# A two-helix minibinder against a Bacteroidota deaminase-reductase domain

A protein surface that mixes hydrocarbon with polar and charged groups poses a chemical problem: a binder must cover the nonpolar parts without leaving hydrogen-bonding groups buried and unpaired. The site considered here has such a mixture, spread over helices and loops of a bacterial bifunctional deaminase-reductase C-terminal domain-containing protein from Bacteroidota.

Target sequence: MKISLIANISANGKVLLSENTTYQAPREATGIFMEVANRAGNLVLGKKTFEMLQRVIGDVKVAFPGVELVLISTSQIATNDFKVVSSPEAAITYLTAKGAQEIAVGGGTITYNSFLEKDLITDIYFNIHPVIVGHGGVLATDNELTLKFKLVSLKQIGENIAQLQLTKI

Starting 66-residue binder: SVKERMPIATQMVKDGGKNHLAKMEREGSSKADIEAAEAEHQAKFAKMNKKWDKLVAEEEERLARQ

Folding the sequences together gives this model.
Amino acid sequence: MKISLIANISANGKVLLSENTTYQAPREATGIFMEVANRAGNLVLGKKTFEMLQRVIGDVKVAFPGVELVLISTSQIATNDFKVVSSPEAAITYLTAKGAQEIAVGGGTITYNSFLEKDLITDIYFNIHPVIVGHGGVLATDNELTLKFKLVSLKQIGENIAQLQLTKI
Amino acid sequence: SVKERMPIATQMVKDGGKNHLAKMEREGSSKADIEAAEAEHQAKFAKMNKKWDKLVAEEEERLARQ
């Protein structure tokens, strides 16, 4: 089972986009996110990142044809448009039962950390932006957490993005 | 603003449609099914572009009156 974390981060490792509003990411920042979601056939989001996508797109489902959107929330949310689950494990159980071979974890910070803290992430795609920020999401807030990965690829995306692909050792 | 969000939203919708059609082709969907999906994507994209154009025009008109 492949569980892929996709994040746009600053040069000092802070989660951007839904977590930082002072840096405007270029439009090529979304490509890997769209590609992995399509490849996986699903996209797992927290509430904050979903709301940011709604502000950007309007009807989020229009951008994700053939992709099952799964929202992780502890709030009771009545909707027919998305599957709502309460935990990373519930998301994995649901998507595995539907035949998923890859799960795309699209953020935000709380969602990323809920997967990392349980050592559930197998693959990471980081877009690293040429900015140092004081305000942004913090990955891995547990001081005892150490997760090791192997570098699979490193490439430049557009003019200013360094894209890392990592896989779990 | 709507004007700043529209290029990013447009790119995401275009990428989503393109990726979906490419995946349907790789998975062996019929030509008829792929053509239907493409038509649906283009219709939704056109509708969304009209909505965005209207919102941009309304925002620009409001700012010009300030």
């Amino acid at each position: 089972m492949k569980i892929s974390l996709i994040a746009n981060i600053s040069a000092n490792g802070k989660v951007l986009l839904s977590e930082n509003t002072t840096y405007q990411a270029p439009r090529e920042a979304t490509g890997i996110f769209m590609e992995v979601a399509n490849r996986a056939g699903n996209l797992v989001l927290g509430k904050k990142t979903f709301e940011m996508l709604q502000r950007v797109i309007g009807d989020v489902k229009v951008a994700f044809p053939g992709v099952e959107l799964v929202l992780i929330s502890t709030s009771q949310i009545a909707t027919n448009d998305f599957k709502v689950v309460s935990s990373p494990e519930a998301a994995i159980t649901y998507l595995t039962a539907k035949g998923a071979q890859e799960i795309a974890v699209g953020g935000g910070t709380i969602t990323y950390n809920s997967f990392l803290e349980k050592d559930l992430i197998t693959d990471i795609y980081f877009n690293i932006h040429p900015v140092i920020v004081g305000h942004g999401g913090v990955l891995a807030t547990d001081n005892e957490l150490t997760l090791k990965f192997k570098l699979v690829s490193l490439k430049q995306i557009g003019e200013n993005i360094a894209q890392l692909q990592l896989t779990k050792i | 603003s709507v004007k700043e969000r529209m290029p990013i939203a447009t790119q995401m919708v275009k990428d989503g449609g393109k990726n979906h059609l490419a995946k349907m082709e790789r998975e062996g969907s019929s030509k008829a099914d792929i053509e239907a999906a493409e038509a649906e994507h283009q219709a939704k994209f056109a509708k969304m572009n009209k909505k965005w154009d209207k919102l941009v025009a309304e925002e620009e008109e409001r700012l010009a009156r300030q």

All structures and outcomes here are computational predictions, not measured results. Each trial introduces mutations into the running best binder and is judged against it.

Initially, the binder's first helix makes most of the contacts, with its Met12 resting on target Thr30, Phe33, Met34 and Ile57. Its second helix touches target Val62 and Pro65.

## The first helix along target Arg27 to Asn38

Trial 1 combines A9L, N19H and K23V, and scores far below the starting design. No reliable binding pose emerges. Originally, binder Ala9 sits against target Val56 and Ile57, while binder Asn19 and Lys23 hydrogen-bond to target Asn38. Leucine may crowd the first site, and valine cannot replace lysine's long hydrogen-bonding side chain, but these effects cannot be separated.

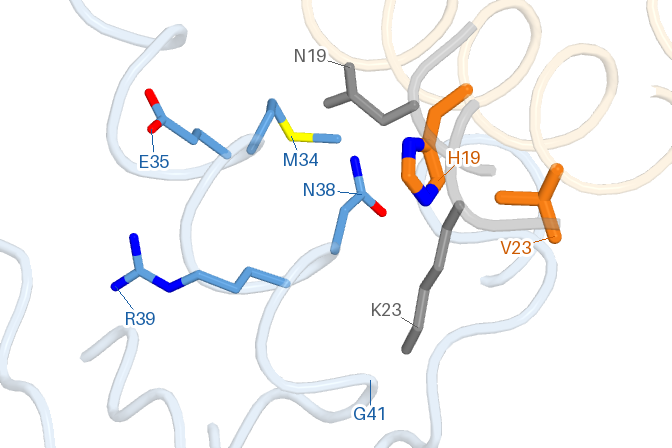
N19H and K23V near target Met34, Glu35 and Asn38, with old side chains gray, new ones orange and target residues blue. Each close-up shows one of several predicted models, with close polar atoms joined by dashes; some don't hold up in repeat predictions, and the text doesn't count them.

In trial 2, M12N with H20W is strongly disfavored by the calculation. The model cannot place this variant with confidence. Short, polar asparagine is plausibly a poor substitute for binder Met12 in its largely nonpolar surroundings, although tryptophan may also fit badly where binder His20 meets target Pro65.

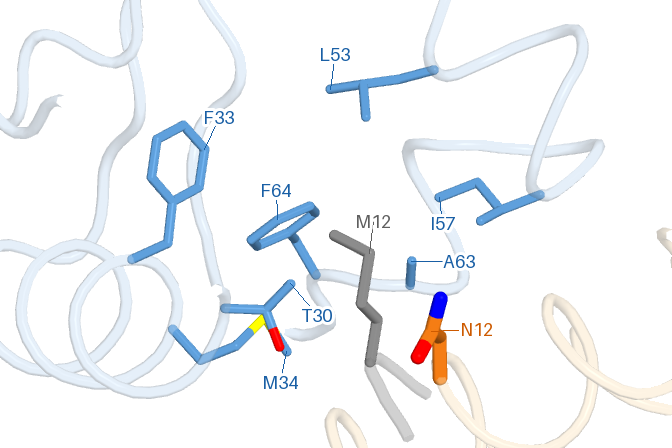
M12N among target Thr30, Phe33, Met34 and Ile57.

The trial 3 variant, carrying I8R, D15R and M48T, is expected to be a weaker binder. Binder Arg8 keeps isoleucine's contact with target Arg27, reaches Val56 and hydrogen-bonds to the Ala25 backbone, while binder Arg15 adds target Gly31 to Met34. However, binder Thr48 only grazes target Val62, binder Ala9 loses target Val56, and binder Met12 loses target Phe33. Lost nonpolar packing may outweigh the additions.

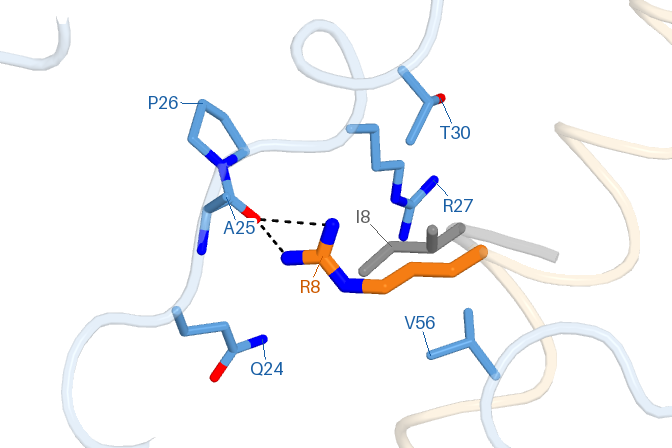
I8R beside target Ala25, Arg27 and Val56.

Trial 4 introduces A9V, N19D and H41F, and scores far below the starting design. Its pose is uncertain. Valine adds branching where binder Ala9 meets the target, aspartate brings negative charge near target Glu35, and phenylalanine replaces binder His41 against target Pro65. Any of these could contribute.

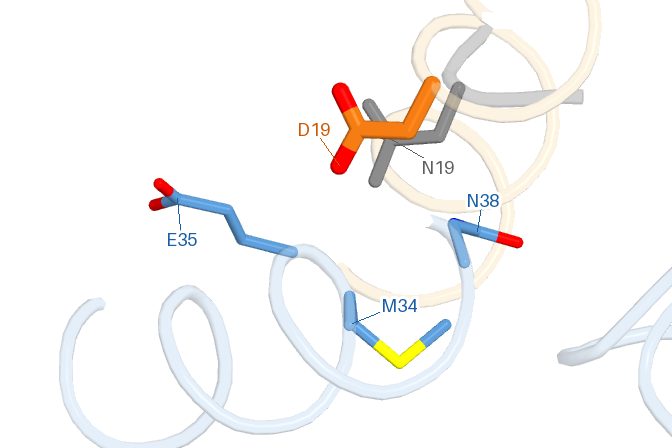
N19D near target Met34, Glu35 and Asn38.

With Q11F, N19L and K23R, trial 5 is favored by the calculation and becomes the running best. Binder Phe11 lies against target Arg27, which glutamine scarcely reached. Binder Leu19 gives up a hydrogen bond but covers target Met34 as well as Asn38. Binder Arg23, whose guanidinium offers several donors, bonds to the backbones of both target Asn38 and Gly66. Binder His41 also gains a hydrogen bond to the target Val62 backbone, though binder Met12 loses target Phe33. The credit belongs to the set.

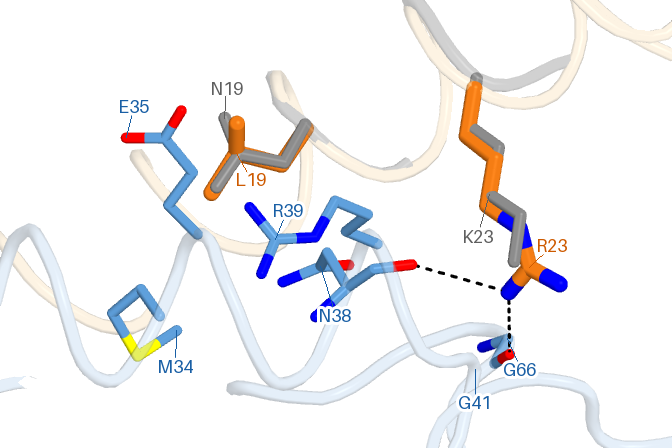
K23R and N19L near target Met34, Asn38 and Gly66.

## Contacts of both helices, from target Met34 to Val62

Trial 6 makes L19Y, K44I and W52F, and is expected to give a weaker binder than the running best. Binder Tyr19 adds target Glu35, and binder Ile44 retains lysine's contact with target Val62. Binder Phe52 loses tryptophan's packing on target Ile57, binder Met48 leaves target Ile57 and Val62, and the binder His41 hydrogen bond disappears. A looser second helix may offset packing gained by binder Ile8 and Met12.

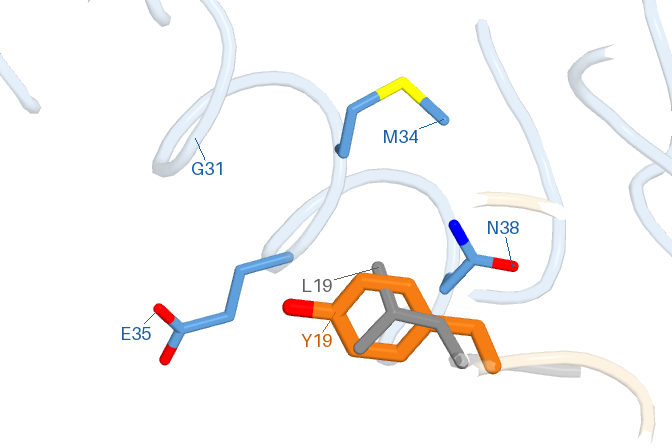
L19Y beside target Met34, Glu35 and Asn38.

In trial 7, I8L, L19M and F45W together score far below the running best. Binder Leu8 engages target Arg27 and Val56 more fully, binder Met19 adds target Glu35, and binder position 45 still makes no lasting contact. Binder Ala9 loses target Val56 and binder His41 loses its hydrogen bond, but these changes hardly explain so large a drop.

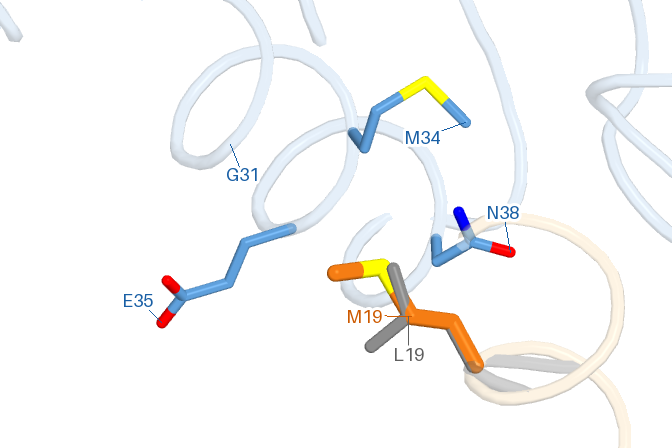
L19M beside target Met34, Glu35 and Asn38.

Trial 8, which combines A9F, G16N and W52Y, is strongly disfavored by the calculation. No dependable pose results. Binder Ala9 lies against target Val56 and Ile57, and binder Gly16 skims target Met34, Asn38, Ala63 and Pro65, so enlarging either could push the helix away. The effect of replacing binder Trp52 beside target Ile57 cannot be resolved here.

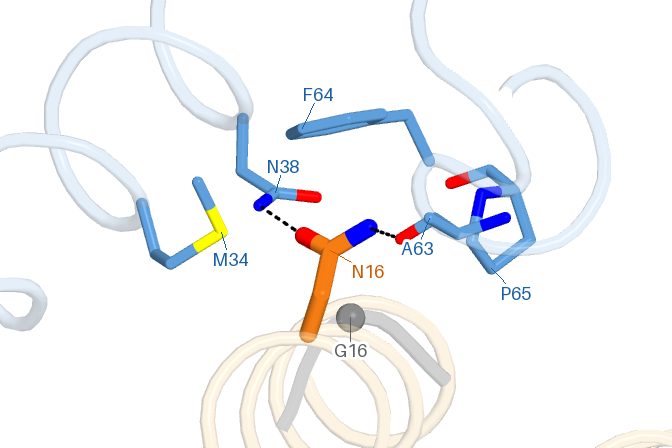
G16N facing target Met34, Asn38, Ala63 and Pro65.

Trial 9, with M6Q, P7K and D15L, is expected to yield a stronger binder, and all three mutations carry forward. Binder Leu15 covers target Met34, a nonpolar neighbor that aspartate only brushed. Binder positions 6 and 7 make no sustained contact before or after, though removing proline may steady the helix. Binder Ile8, Phe11 and Met12 gain target Val56, Glu28 and Phe64, respectively. Meanwhile, binder Ala9 loses target Val56, binder Met48 loses target Ile57, and the binder His41 hydrogen bond goes.

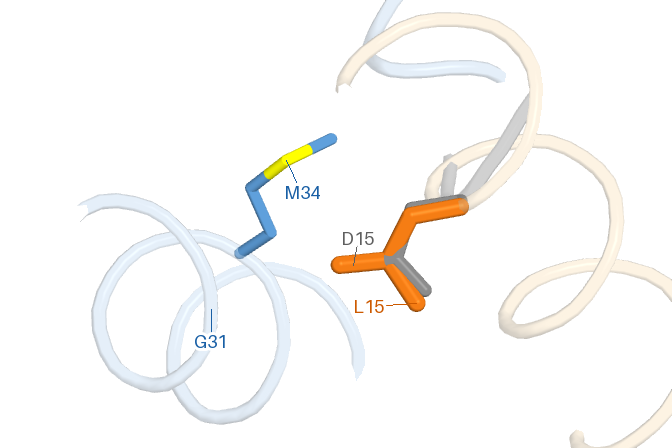
D15L next to target Gly31 and Met34.

## The binder face spanning positions 11 to 23

Trial 10 pairs L19P with R23M and scores far below the running best. The complex has no trustworthy pose. Proline tends to disrupt a helix, here where binder Leu19 covers target Met34, Glu35 and Asn38. Methionine cannot supply the hydrogen bonds that binder Arg23 makes to the target Asn38 and Gly66 backbones.

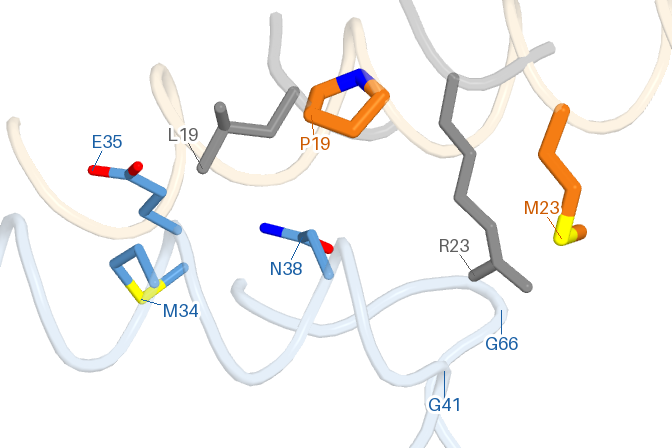
L19P and R23M near target Met34, Asn38 and Gly66.

F11L and L19F, in trial 11, are expected to produce a much weaker binder. Binder Leu11 keeps target Arg27 but loses Glu28, and binder Phe19 meets the same residues as leucine. Binder Arg23 stops packing against target Asn38, while binder Met12 regains target Phe33. Reduced coverage at position 11 or an awkward ring at 19 could matter, though the contact changes are modest.

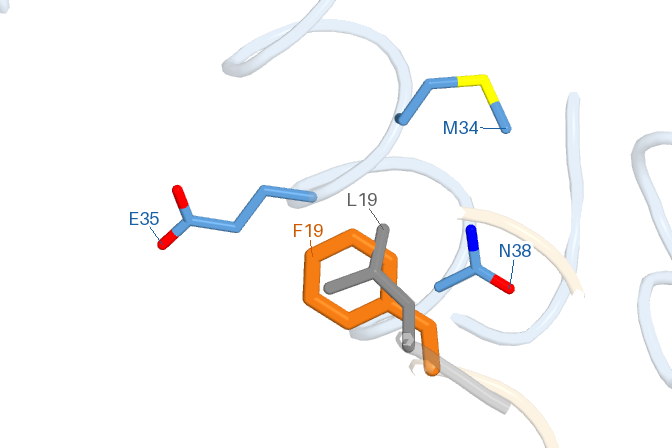
L19F beside target Met34, Glu35 and Asn38.

Trial 12, F11M with M12A, is heavily disfavored by the calculation. Binder Met11 holds target Arg27 but not Glu28. Binder Ala12 makes only glancing contacts where methionine packed against target Thr30, Met34, Ile57 and Phe64, probably leaving the center of the interface underfilled.

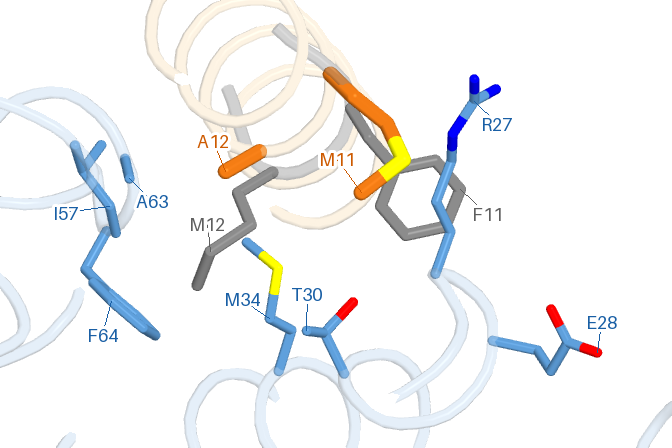
M12A and F11M near target Arg27, Glu28, Met34 and Ile57.

## The region around target Val56 and the Pro65 loop

Trial 13 introduces M48F and W52Y, scores above the running best, and replaces it. Binder Tyr52 hydrogen-bonds to the target Val56 backbone, presumably through its hydroxyl, where tryptophan made only light contact. Binder Phe48 brushes target Ile57 and Val62, whereas methionine had no persistent partner. Binder Ala9 recovers target Val56, although binder Arg5 loses its hydrogen bond to the target Arg55 backbone. W52Y also appears in trial 8, so its accompanying mutations evidently matter.

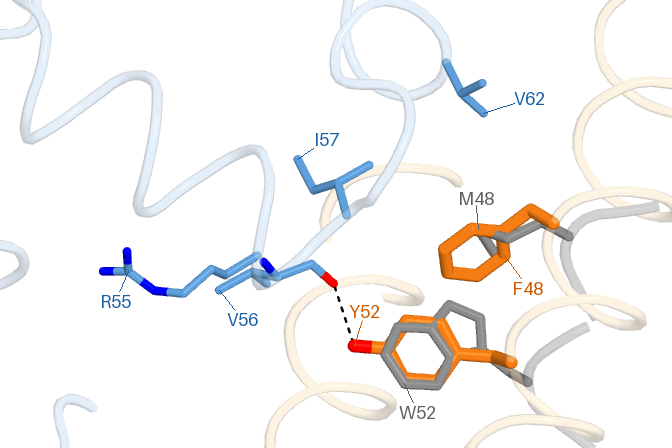
W52Y and M48F beside target Val56, Ile57 and Val62.

The trial 14 variant, M12Y with H20F, is expected to be a far weaker binder. Binder Tyr12 exchanges target Phe64 for Val56, binder Phe20 retains target Pro65 and Gly66, and binder Arg5 loses target Val56. A rigid ring may fit position 12 less well than flexible methionine, but the contacts leave the size of the decline unexplained.

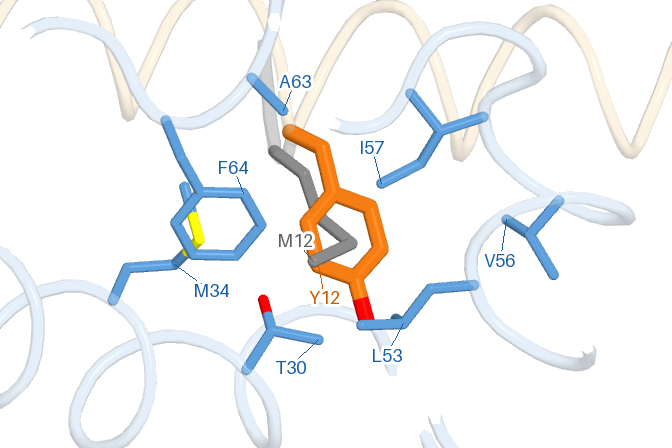
M12Y among target Thr30, Met34, Val56, Ile57 and Phe64.

In trial 15, V13A and G17I score far below the running best. Binder Ala13 gives up most of valine's packing on target Val62 and Ala63, while binder Ile17 engages target Pro65 no better than glycine. Binder Phe48 gains target Val62, but binder Arg5 loses target Val56. The added bulk seemingly fails to replace what is removed.

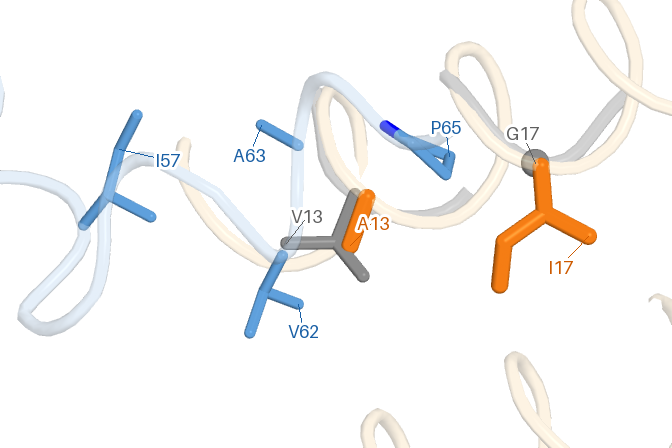
V13A and G17I near target Val62, Ala63 and Pro65.

Trial 16 combines E4N, M12L and G16L, and is strongly disfavored by the calculation. Its binding geometry remains unresolved. Asparagine shortens binder Glu4, which meets target Gln24. Leucine may lack the reach of binder Met12, and may be too large for the gap at binder Gly16.

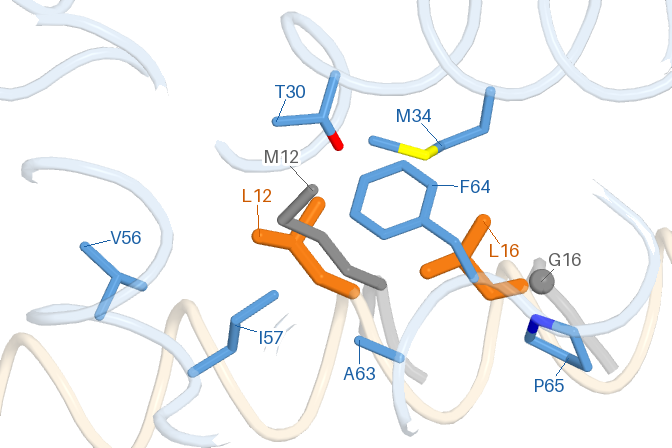
M12L and G16L near target Met34, Ile57, Ala63 and Pro65.

With I8R, H20Q and R23Q, trial 17 is expected to give a much weaker binder. No convincing pose is found. Arginine replaces the nonpolar contact of binder Ile8 with target Val56 and puts positive charge near target Arg27. The glutamines remove binder His20's ring from target Pro65 and shorten binder Arg23, possibly breaking its backbone bridge.

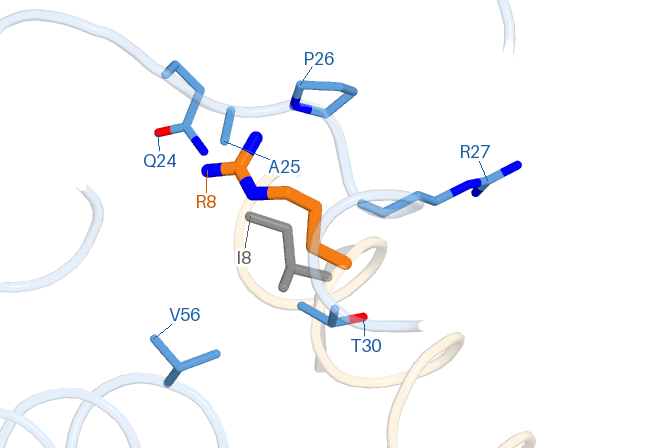
I8R, overlaid on the earlier design's pose, near target Arg27 and Val56.

## The interface as a whole

The best design overall comes from trial 13 and carries M6Q, P7K, Q11F, D15L, N19L, K23R, M48F and W52Y. It scores far above the starting design, with a confidently predicted interface.

Final binder: SVKERQKIATFMVKLGGKLHLARMEREGSSKADIEAAEAEHQAKFAKFNKKYDKLVAEEEERLARQ

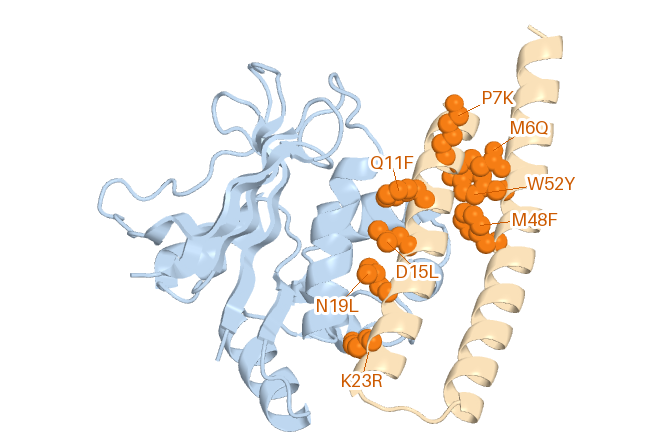
The final complex, with the target pale blue, the binder pale orange and side chains that differ from the start as orange spheres.

Because mutations always come in groups, preferences at individual positions remain inferences. The predictions favor a nonpolar face on the binder's first helix: flexible Met12 among target Thr30, Met34, Ile57 and Phe64, Val13 against target Val62 and Ala63, and Leu15 and Leu19 over target Met34. They also favor binder Ile8 on target Val56, aromatic Phe11 across target Arg27 and Glu28, and His20 against target Pro65 and Gly66. The favored polar anchors address the target backbone, with binder Arg23 reaching target Asn38 and Gly66, and binder Tyr52, alongside Phe48, reaching target Val56.

The calculations argue against enlarging binder Ala9 or Gly16, shrinking Val13, or replacing Met12, His20 or the long donor at position 23. Extra contacts alone are an unreliable guide: tyrosine and methionine at binder position 19 each touch more of the target, yet both occur in variants that score below their leucine parent.